# Nanobody variants against an Arabidopsis alpha/beta-hydrolase

The target was an Arabidopsis protein of the alpha/beta-hydrolase superfamily, possibly a single domain of it. Its site spanned helices and loops rich in aromatic side chains.

Target sequence: MAASSSSNRADFVVQPKGEHRVTIVWLHDKDEHFSDSVQFVKNLNLNNIKWICPSLVLPTSRNKPEYNINHALYLTAERVANLFSDEPENVIKGVGGFGMGAAVALHFATSCALNHYTINPRVVVGISGWLSKAKSLKRSIEFASYEAPARAASQSILLTHGQRDHVPHLCGCGEEAAFILREAGFRDVRFLPFARFGPIAHEINRNVMVKSWLEEKLPLDVVLAKECLP

Starting nanobody: QGQLVESGGGLVQPGGSLRLSCADAGDMFYRSIMAWYRQAPGKERELVARINKFGTIEYADFVKGRFTISRDNAKSTLYLQMNSLKPEDTAMYYCARLDPRGILEYYWGQGTRVTVSA

Modelled complex:
């Protein structure tokens, strides 16, 4: 079952437990592997979700890349769109990720609202992400199609800020993204920042928060002890 | 980066026809949402028609039935066939492109003038 060498989009699929109701693409950060995504989504322990965890090559600022970061976001969002092309129409779509993967998820979600793709995710999760050059998003929604405002309004978006190491990161990118999305007509945007000096268990609480939020937004079966493991 | 150049405008009598063209020198025409907008003197710019990369078309209510938008991806050219023109159609017509890269802004051409008068 390993990804074949013929696939430049080496995708690991975590099959749904129980009925396949939702497909979520989960995007790892720069300098990570798809196996980090697989570990994360398995630890959420949710029913009814097919997870697609692609292997991504993402730019880093330290490399002074020759290509535009926005072009890389676009190319990766195109890959995400293609990953959904074989998914059933009646299955709910979602996208999420960490860091650069979260930025891709937000770029993909906003592009879907603008009808750049036929699909529209029901749920979007951005962990330590940002929304690149987003000041014109409201204007773009207004000009893209008669459906774009409704497509934006139908998405549910969770943004949260993770801390790394002992150097605090400002969560301003997430707060700014939430503000811009709300101003553009995304009506269900939840921003959950962590205090820079909060409890050490931030990652456990983040994972519980993401799990709980997905359970709130999606029609998932409740996980009962032993009952969901045939 | 890409340049949008409109052509085909001019003076025409009521009931006449014009075909507007918009050549896109950029590299993302086939992946972009393309649109025609117009602006009459003293009025705000308004949508005329738009077409996405899948061929899905939307017309403003006032132009339905008289105008036809189309795209030729091989030539990177957007068209607006305008039939049964009325004096109210007198305006500057602008081509616009919503590029999927980055934060999604329309790029605008300089416009082509359409005048409908007896």
């Amino acid at each position: 079952m390993a990804a074949s060498s013929s696939s430049n989009r080496a995708d690991f699929v975590v099959q749904p437990k129980g009925e396949h109701r939702v497909t979520i693409v989960w995007l790892h950060d720069k300098d990570e592997h798809f196996s980090d995504s697989v570990q994360f989504v398995k630890n959420l322990n949710l029913n009814n979700i097919k997870w697609i965890c692609p292997s991504l090559v993402l730019p880093t600022s330290r490399n002074k890349p020759e290509y535009n970061i926005n072009h890389a976001l676009y190319l990766t969002a195109e890959r995400v769109a293609n990953l959904f092309s074989d998914e059933p129409e009646n299955v709910i779509k979602g996208v999420g990720g960490f860091g650069m993967g979260a930025a891709v998820a937000l770029h993909f979600a906003t592009s879907c609202a603008l009808n750049h793709y036929t699909i529209n995710p029901r749920v979007v999760v951005g962990i330590s992400g940002w929304l690149s050059k987003a000041k014109s998003l409201k204007r773009s929604i207004e000009f893209a199609s008669y459906e774009a405002p409704a497509r934006a309004a139908s998405q549910s978006i969770l943004l949260t800020h993770g801390q790394r190491d002992h150097v605090p990161h400002l969560c301003g990118c997430g707060e700014e993204a939430a503000f811009i999305l709300r101003e553009a007509g995304f009506r269900d945007v939840r921003f959950l920042p962590f205090a820079r000096f909060g409890p050490i268990a931030h990652e456990i609480n983040r994972n519980v928060m993401v799990k709980s939020w997905l359970e709130e937004k999606l029609p998932l079966d409740v996980v009962l002890a032993k009952e969901c493991l045939p | 980066q890409g340049q949008l150049v409109e052509s085909g405008g001019g003076l025409v009598q009521p009931g006449g026809s014009l075909r507007l063209s918009c050549a896109d020198a950029g590299d993302m025409f086939y992946r972009s949402i393309m649109a025609w907008y117009r602006q009459a003197p003293g009025k705000e710019r308004e949508l005329v028609a738009r077409i996405n990369k899948f061929g899905t078309i939307e017309y403003a209510d006032f132009v339905k039935g008289r105008f036809t938008i189309s795209r030729d991806n091989a030539k990177s050219t957007l068209y607006l066939q305008m039939n049964s023109l009325k004096p109210e159609d007198t305006a500057m017509y602008y081509c616009a492109r919503l590029d999927p890269r980055g934060i999604l802004e329309y790029y605008w051409g300089q416009g082509t003038r359409v005048t409908v008068s007896a």

Numbering runs sequentially along each chain, with no antibody scheme. Each step made replacements in the incumbent, the best design so far, and was compared with it. All structures and binding effects were computed rather than measured, so they may be mistaken.

## Step 1: P100T

P100T was far inferior by the score. In the binder's CDR3, Pro100 had rested against target Tyr74 and His116, with a backbone hydrogen bond to His107. The threonine variant could not be placed reliably. Proline's rigid ring may have held the loop in shape for those contacts, and it stayed.

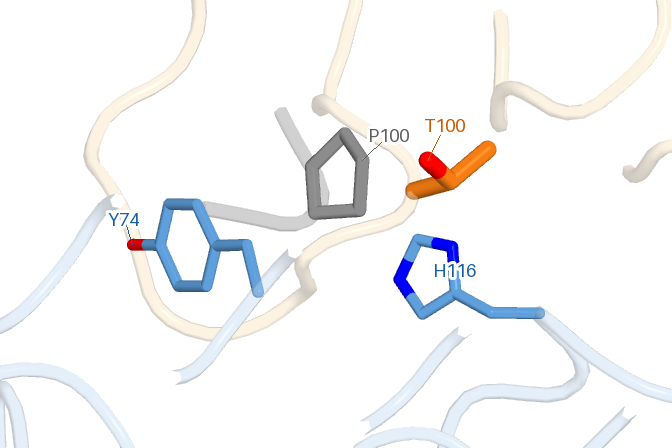
P100T beside target Tyr74 and His116, with the old side chain gray, the new one orange and target residues blue. Each close-up shows one of several predicted models, with close polar atoms joined by dashes; only those that persist from model to model count as bonds in the text.

## Step 2: I33T and K53F

Together, I33T and K53F made the nanobody far less likely to bind, by the model. Ile33 in CDR1 had touched target His116, while Lys53 in CDR2 had formed a salt bridge with target Glu78 and a hydrogen bond to the His116 backbone. No trustworthy complex emerged, and this step could not divide the blame. Neither replacement was kept.

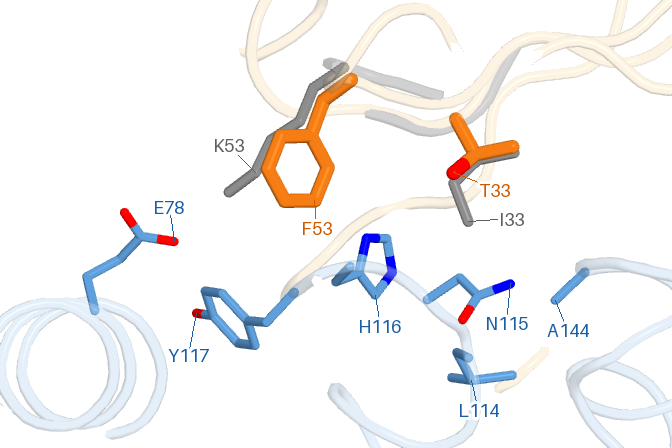
I33T and K53F, overlaid on the earlier pose, near target Glu78, His116 and Tyr117.

## Step 3: I33T

I33T alone was also far inferior by the score. The binding arrangement was again uncertain, so this replacement did harm even with the binder's Lys53 intact. Threonine is smaller and more polar than isoleucine and probably made a poorer surface for target His116. The starting design remained the incumbent.

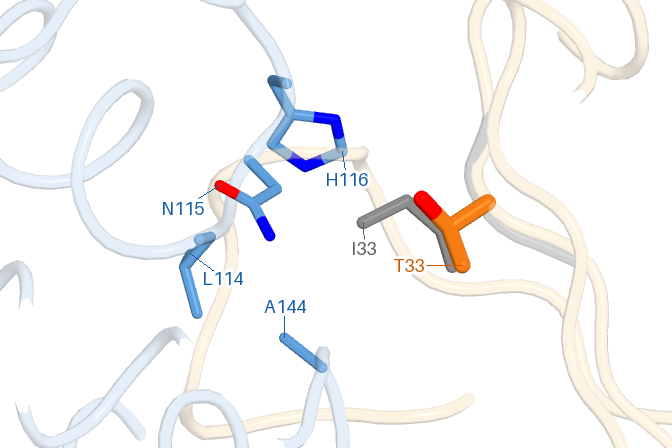
I33T, overlaid on the earlier pose, near target Leu114, His116 and Ala144.

## Step 4: L104D

With L104D, the nanobody was more likely to bind, by the model, and became the incumbent. The CDR3 leucine had contacted target Leu114 and made a backbone hydrogen bond to Ser140. Aspartate instead lay against target Ala134 and Ser136 and hydrogen-bonded to the backbone of Lys135 and Ser136. A short carboxylate suits exposed loop amides, which may explain the gain. The binder's Ile103 also took over the bond to target Ser140, and framework Leu47 reached target Tyr146.

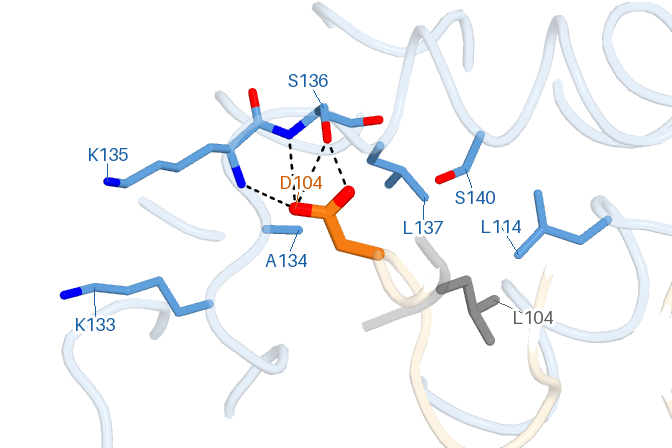
L104D with target Leu114, Ala134, Lys135, Ser136 and Ser140.

## Step 5: Y106I

Y106I proved far superior by the score and was carried forward. In the incumbent, this CDR3 tyrosine had hydrogen-bonded to target Ser136 and leaned on Arg139. Isoleucine gave up that bond and nestled against target Arg139 and Phe143. Its compact, branched shape probably fitted this helical surface better, though other contacts shifted too, including a restored bond from the binder's Pro100 backbone to target His107.

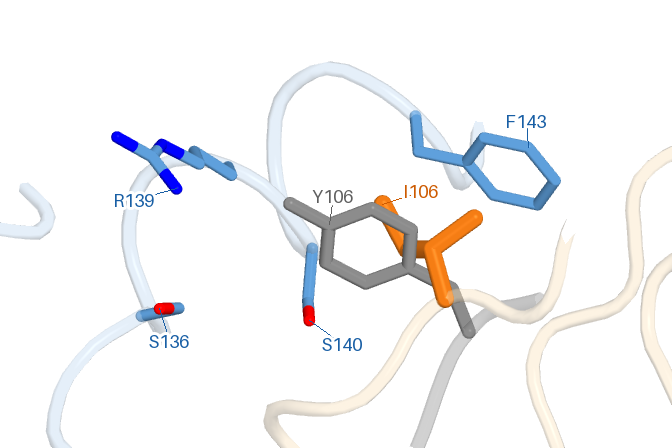
Y106I with target Ser136, Arg139 and Phe143.

## Step 6: E58F

By the model, E58F left the design far less likely to bind. Glu58 in CDR2 had lain along target Ser145 and Tyr146, hydrogen-bonding to the Tyr146 backbone. A phenylalanine side chain cannot make that bond, a plausible reason why no dependable complex was found. Glutamate stayed.

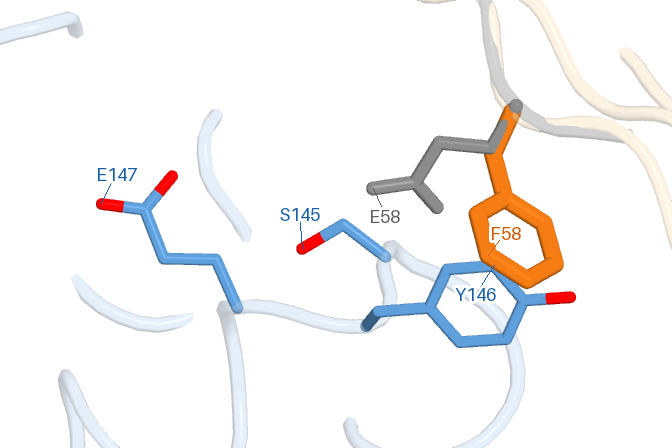
E58F, overlaid on the earlier pose, near target Ser145, Tyr146 and Glu147.

## Step 7: A35L and I106Y

The pairing of A35L and I106Y was far inferior by the score and was dropped. The binder's Ala35, in CDR1, and Ile106 had both pressed on target Phe143. Leucine only grazed that ring despite its greater size, and tyrosine kept just the contact with target Arg139. Undoing step 5 probably contributed, but the separate effect of A35L remained unknown.

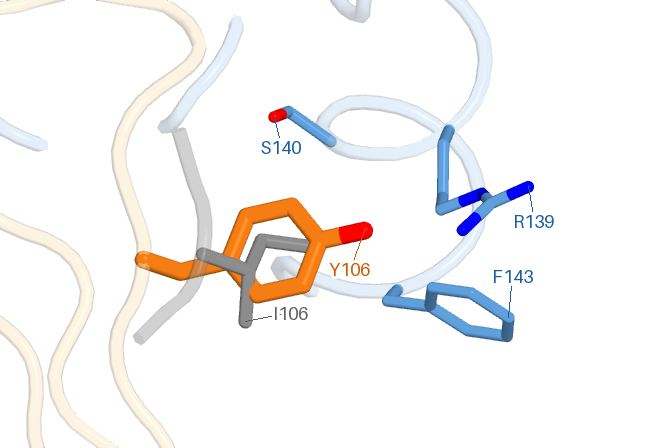
I106Y with target Arg139, Ser140 and Phe143.

## Step 8: R31F

R31F was about level by the score, leaving the incumbent in place. Arg31 in CDR1 had made a hydrogen bond to target Tyr74 and a salt bridge with Glu78, whereas phenylalanine merely brushed target Tyr74 and His116. Those polar contacts appeared dispensable, perhaps because the binder's Lys53 also paired with Glu78.

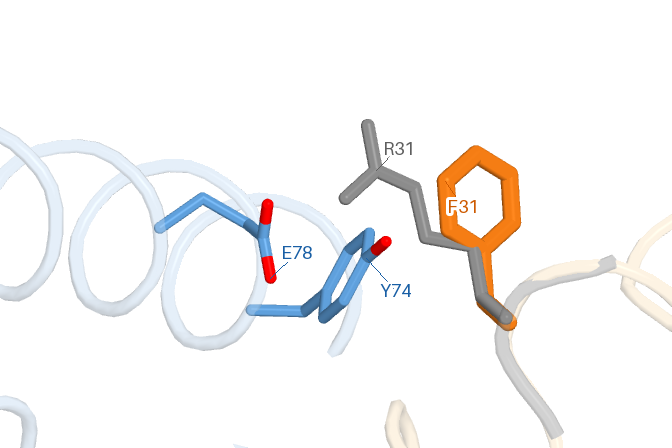
R31F with target Tyr74 and Glu78.

## Step 9: R31V and E58K

Combining R31V with E58K made binding far less likely, by the model, and neither was retained. The variant had no reliable placement. Valine could not reproduce the arginine's bonds to target Tyr74 and Glu78, and lysine reversed the charge beside target Tyr146. Steps 6 and 8 made E58K the likelier cause, although neither replacement was tested alone.

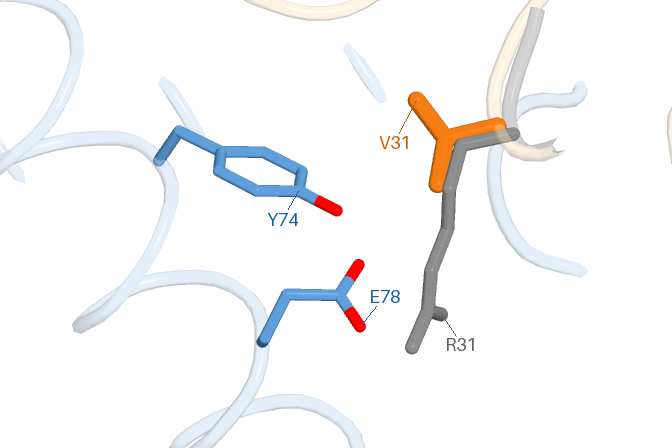
R31V, overlaid on the earlier pose, near target Tyr74 and Glu78.

## Step 10: E58Y

E58Y came out far inferior by the score and was discarded. As with phenylalanine, the model could not settle on a complex. Tyrosine can hydrogen-bond, but its hydroxyl sits at the end of a bulky ring and presumably could not stand in for the carboxylate at the target's Tyr146 backbone.

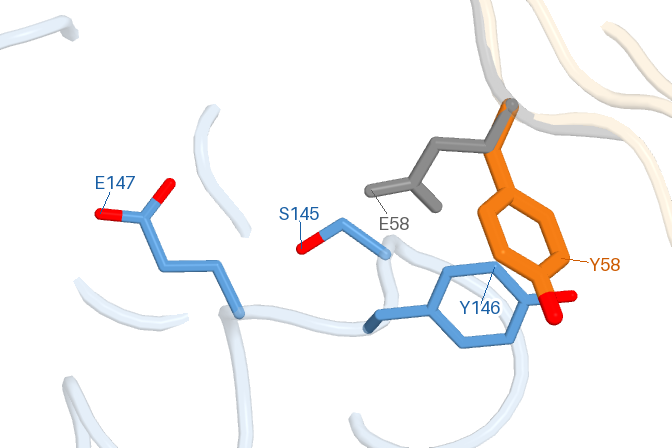
E58Y, overlaid on the earlier pose, near target Ser145, Tyr146 and Glu147.

## Step 11: K53R and G102Y

The variant with K53R and G102Y was superior by the score and took over as incumbent. Arginine preserved lysine's salt bridge with target Glu78 and its bond to the His116 backbone. In CDR3, Gly102 had made no steady contact, while tyrosine reached target Asn70. Added packing or arginine's broader charged group could have helped, but the two were not separated.

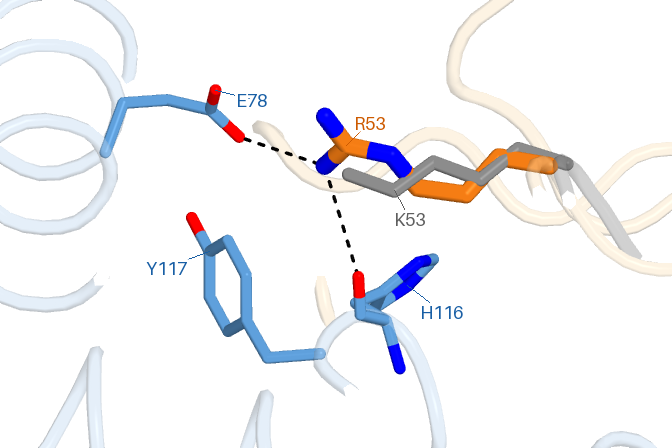
K53R with target Glu78, His116 and Tyr117.

## Step 12: R53S

After R53S, the nanobody was about as likely to bind, by the model, so arginine stayed. Serine lost both polar links to target Glu78 and His116 and only skimmed the latter. The binder's Arg31 picked up a hydrogen bond to the His116 backbone, which may have compensated.

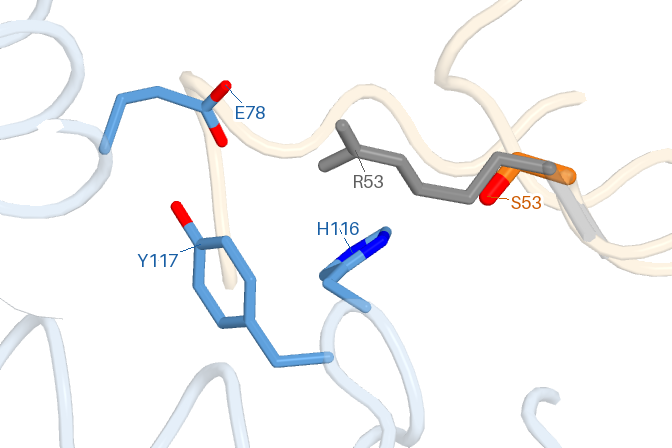
R53S with target Glu78, His116 and Tyr117.

## Step 13: M28F

M28F was essentially tied with the incumbent by the score and was not adopted. Methionine and phenylalanine at this CDR1 position both sat against target Tyr74, suggesting that either hydrophobic group would serve. The binder's Ile103 lost contact with target Thr110 and Leu137, with no evident net cost.

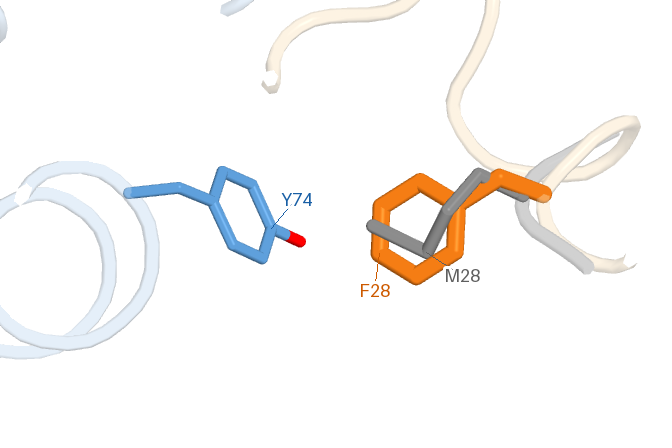
M28F beside target Tyr74.

## Step 14: P100E and R101L

P100E with R101L was far inferior by the score, and the incumbent stood. Glutamate kept proline's contacts and added a hydrogen bond to target Tyr117. Arg101 in CDR3 had rested on target Tyr74, which leucine hardly reached, and the binder's Ile106 lost target Arg139. These contacts did not fully explain so large a drop. Lost loop rigidity would fit step 1, but either replacement could have contributed.

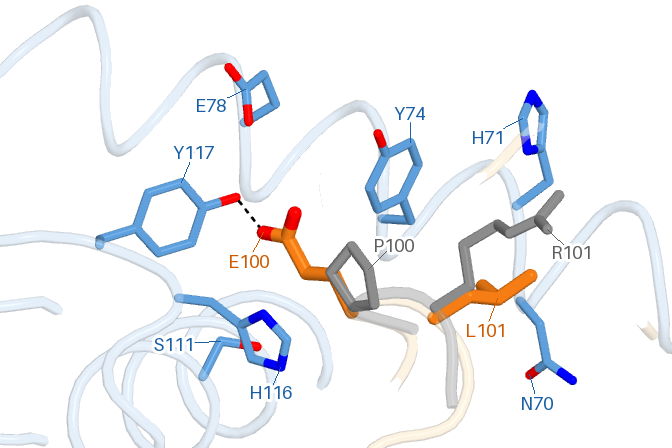
P100E and R101L with target Asn70, His71, Tyr74, His116 and Tyr117.

## The design with K53R, G102Y, L104D and Y106I

The best design came from step 11 and was far superior to the start by the score, with a confidently predicted interface.

Final sequence: QGQLVESGGGLVQPGGSLRLSCADAGDMFYRSIMAWYRQAPGKERELVARINRFGTIEYADFVKGRFTISRDNAKSTLYLQMNSLKPEDTAMYYCARLDPRYIDEIYWGQGTRVTVSA

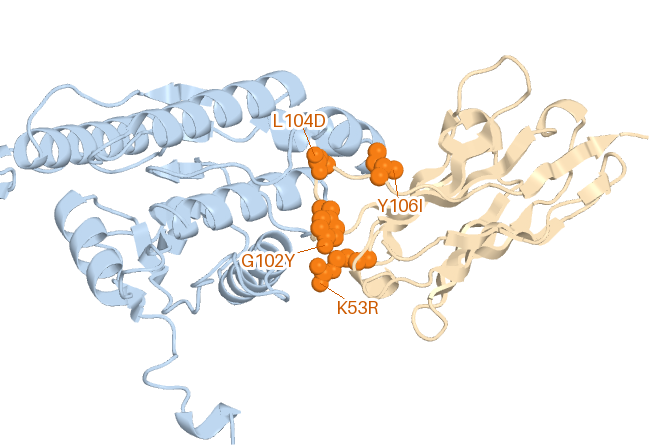
The whole final complex, target pale blue and binder pale orange, with the K53R, G102Y, L104D and Y106I side chains as orange spheres.

## What this target wants from a binder

The predictions favored largely hydrophobic packing around target Phe143, supplied by the binder's Ile33, Ala35, Tyr37, Leu98 and Ile106. They also favored two binder carboxylates facing target loop backbone, Glu58 at Tyr146 and Asp104 at Lys135, and a rigid binder Pro100 against target Tyr74 and His116.

The binder's Arg53 and Tyr102 were favored as a pair. Positions 28, 31 and 53 each tolerated a replacement, and either salt bridge to target Glu78 appeared expendable on its own. The predictions argued against threonine at binder position 33 or 100, an aromatic ring at 58 and tyrosine at 106. Lysine at 58, leucine at 35 or 101 and glutamate at 100 were also suspect, though each was seen only alongside another replacement.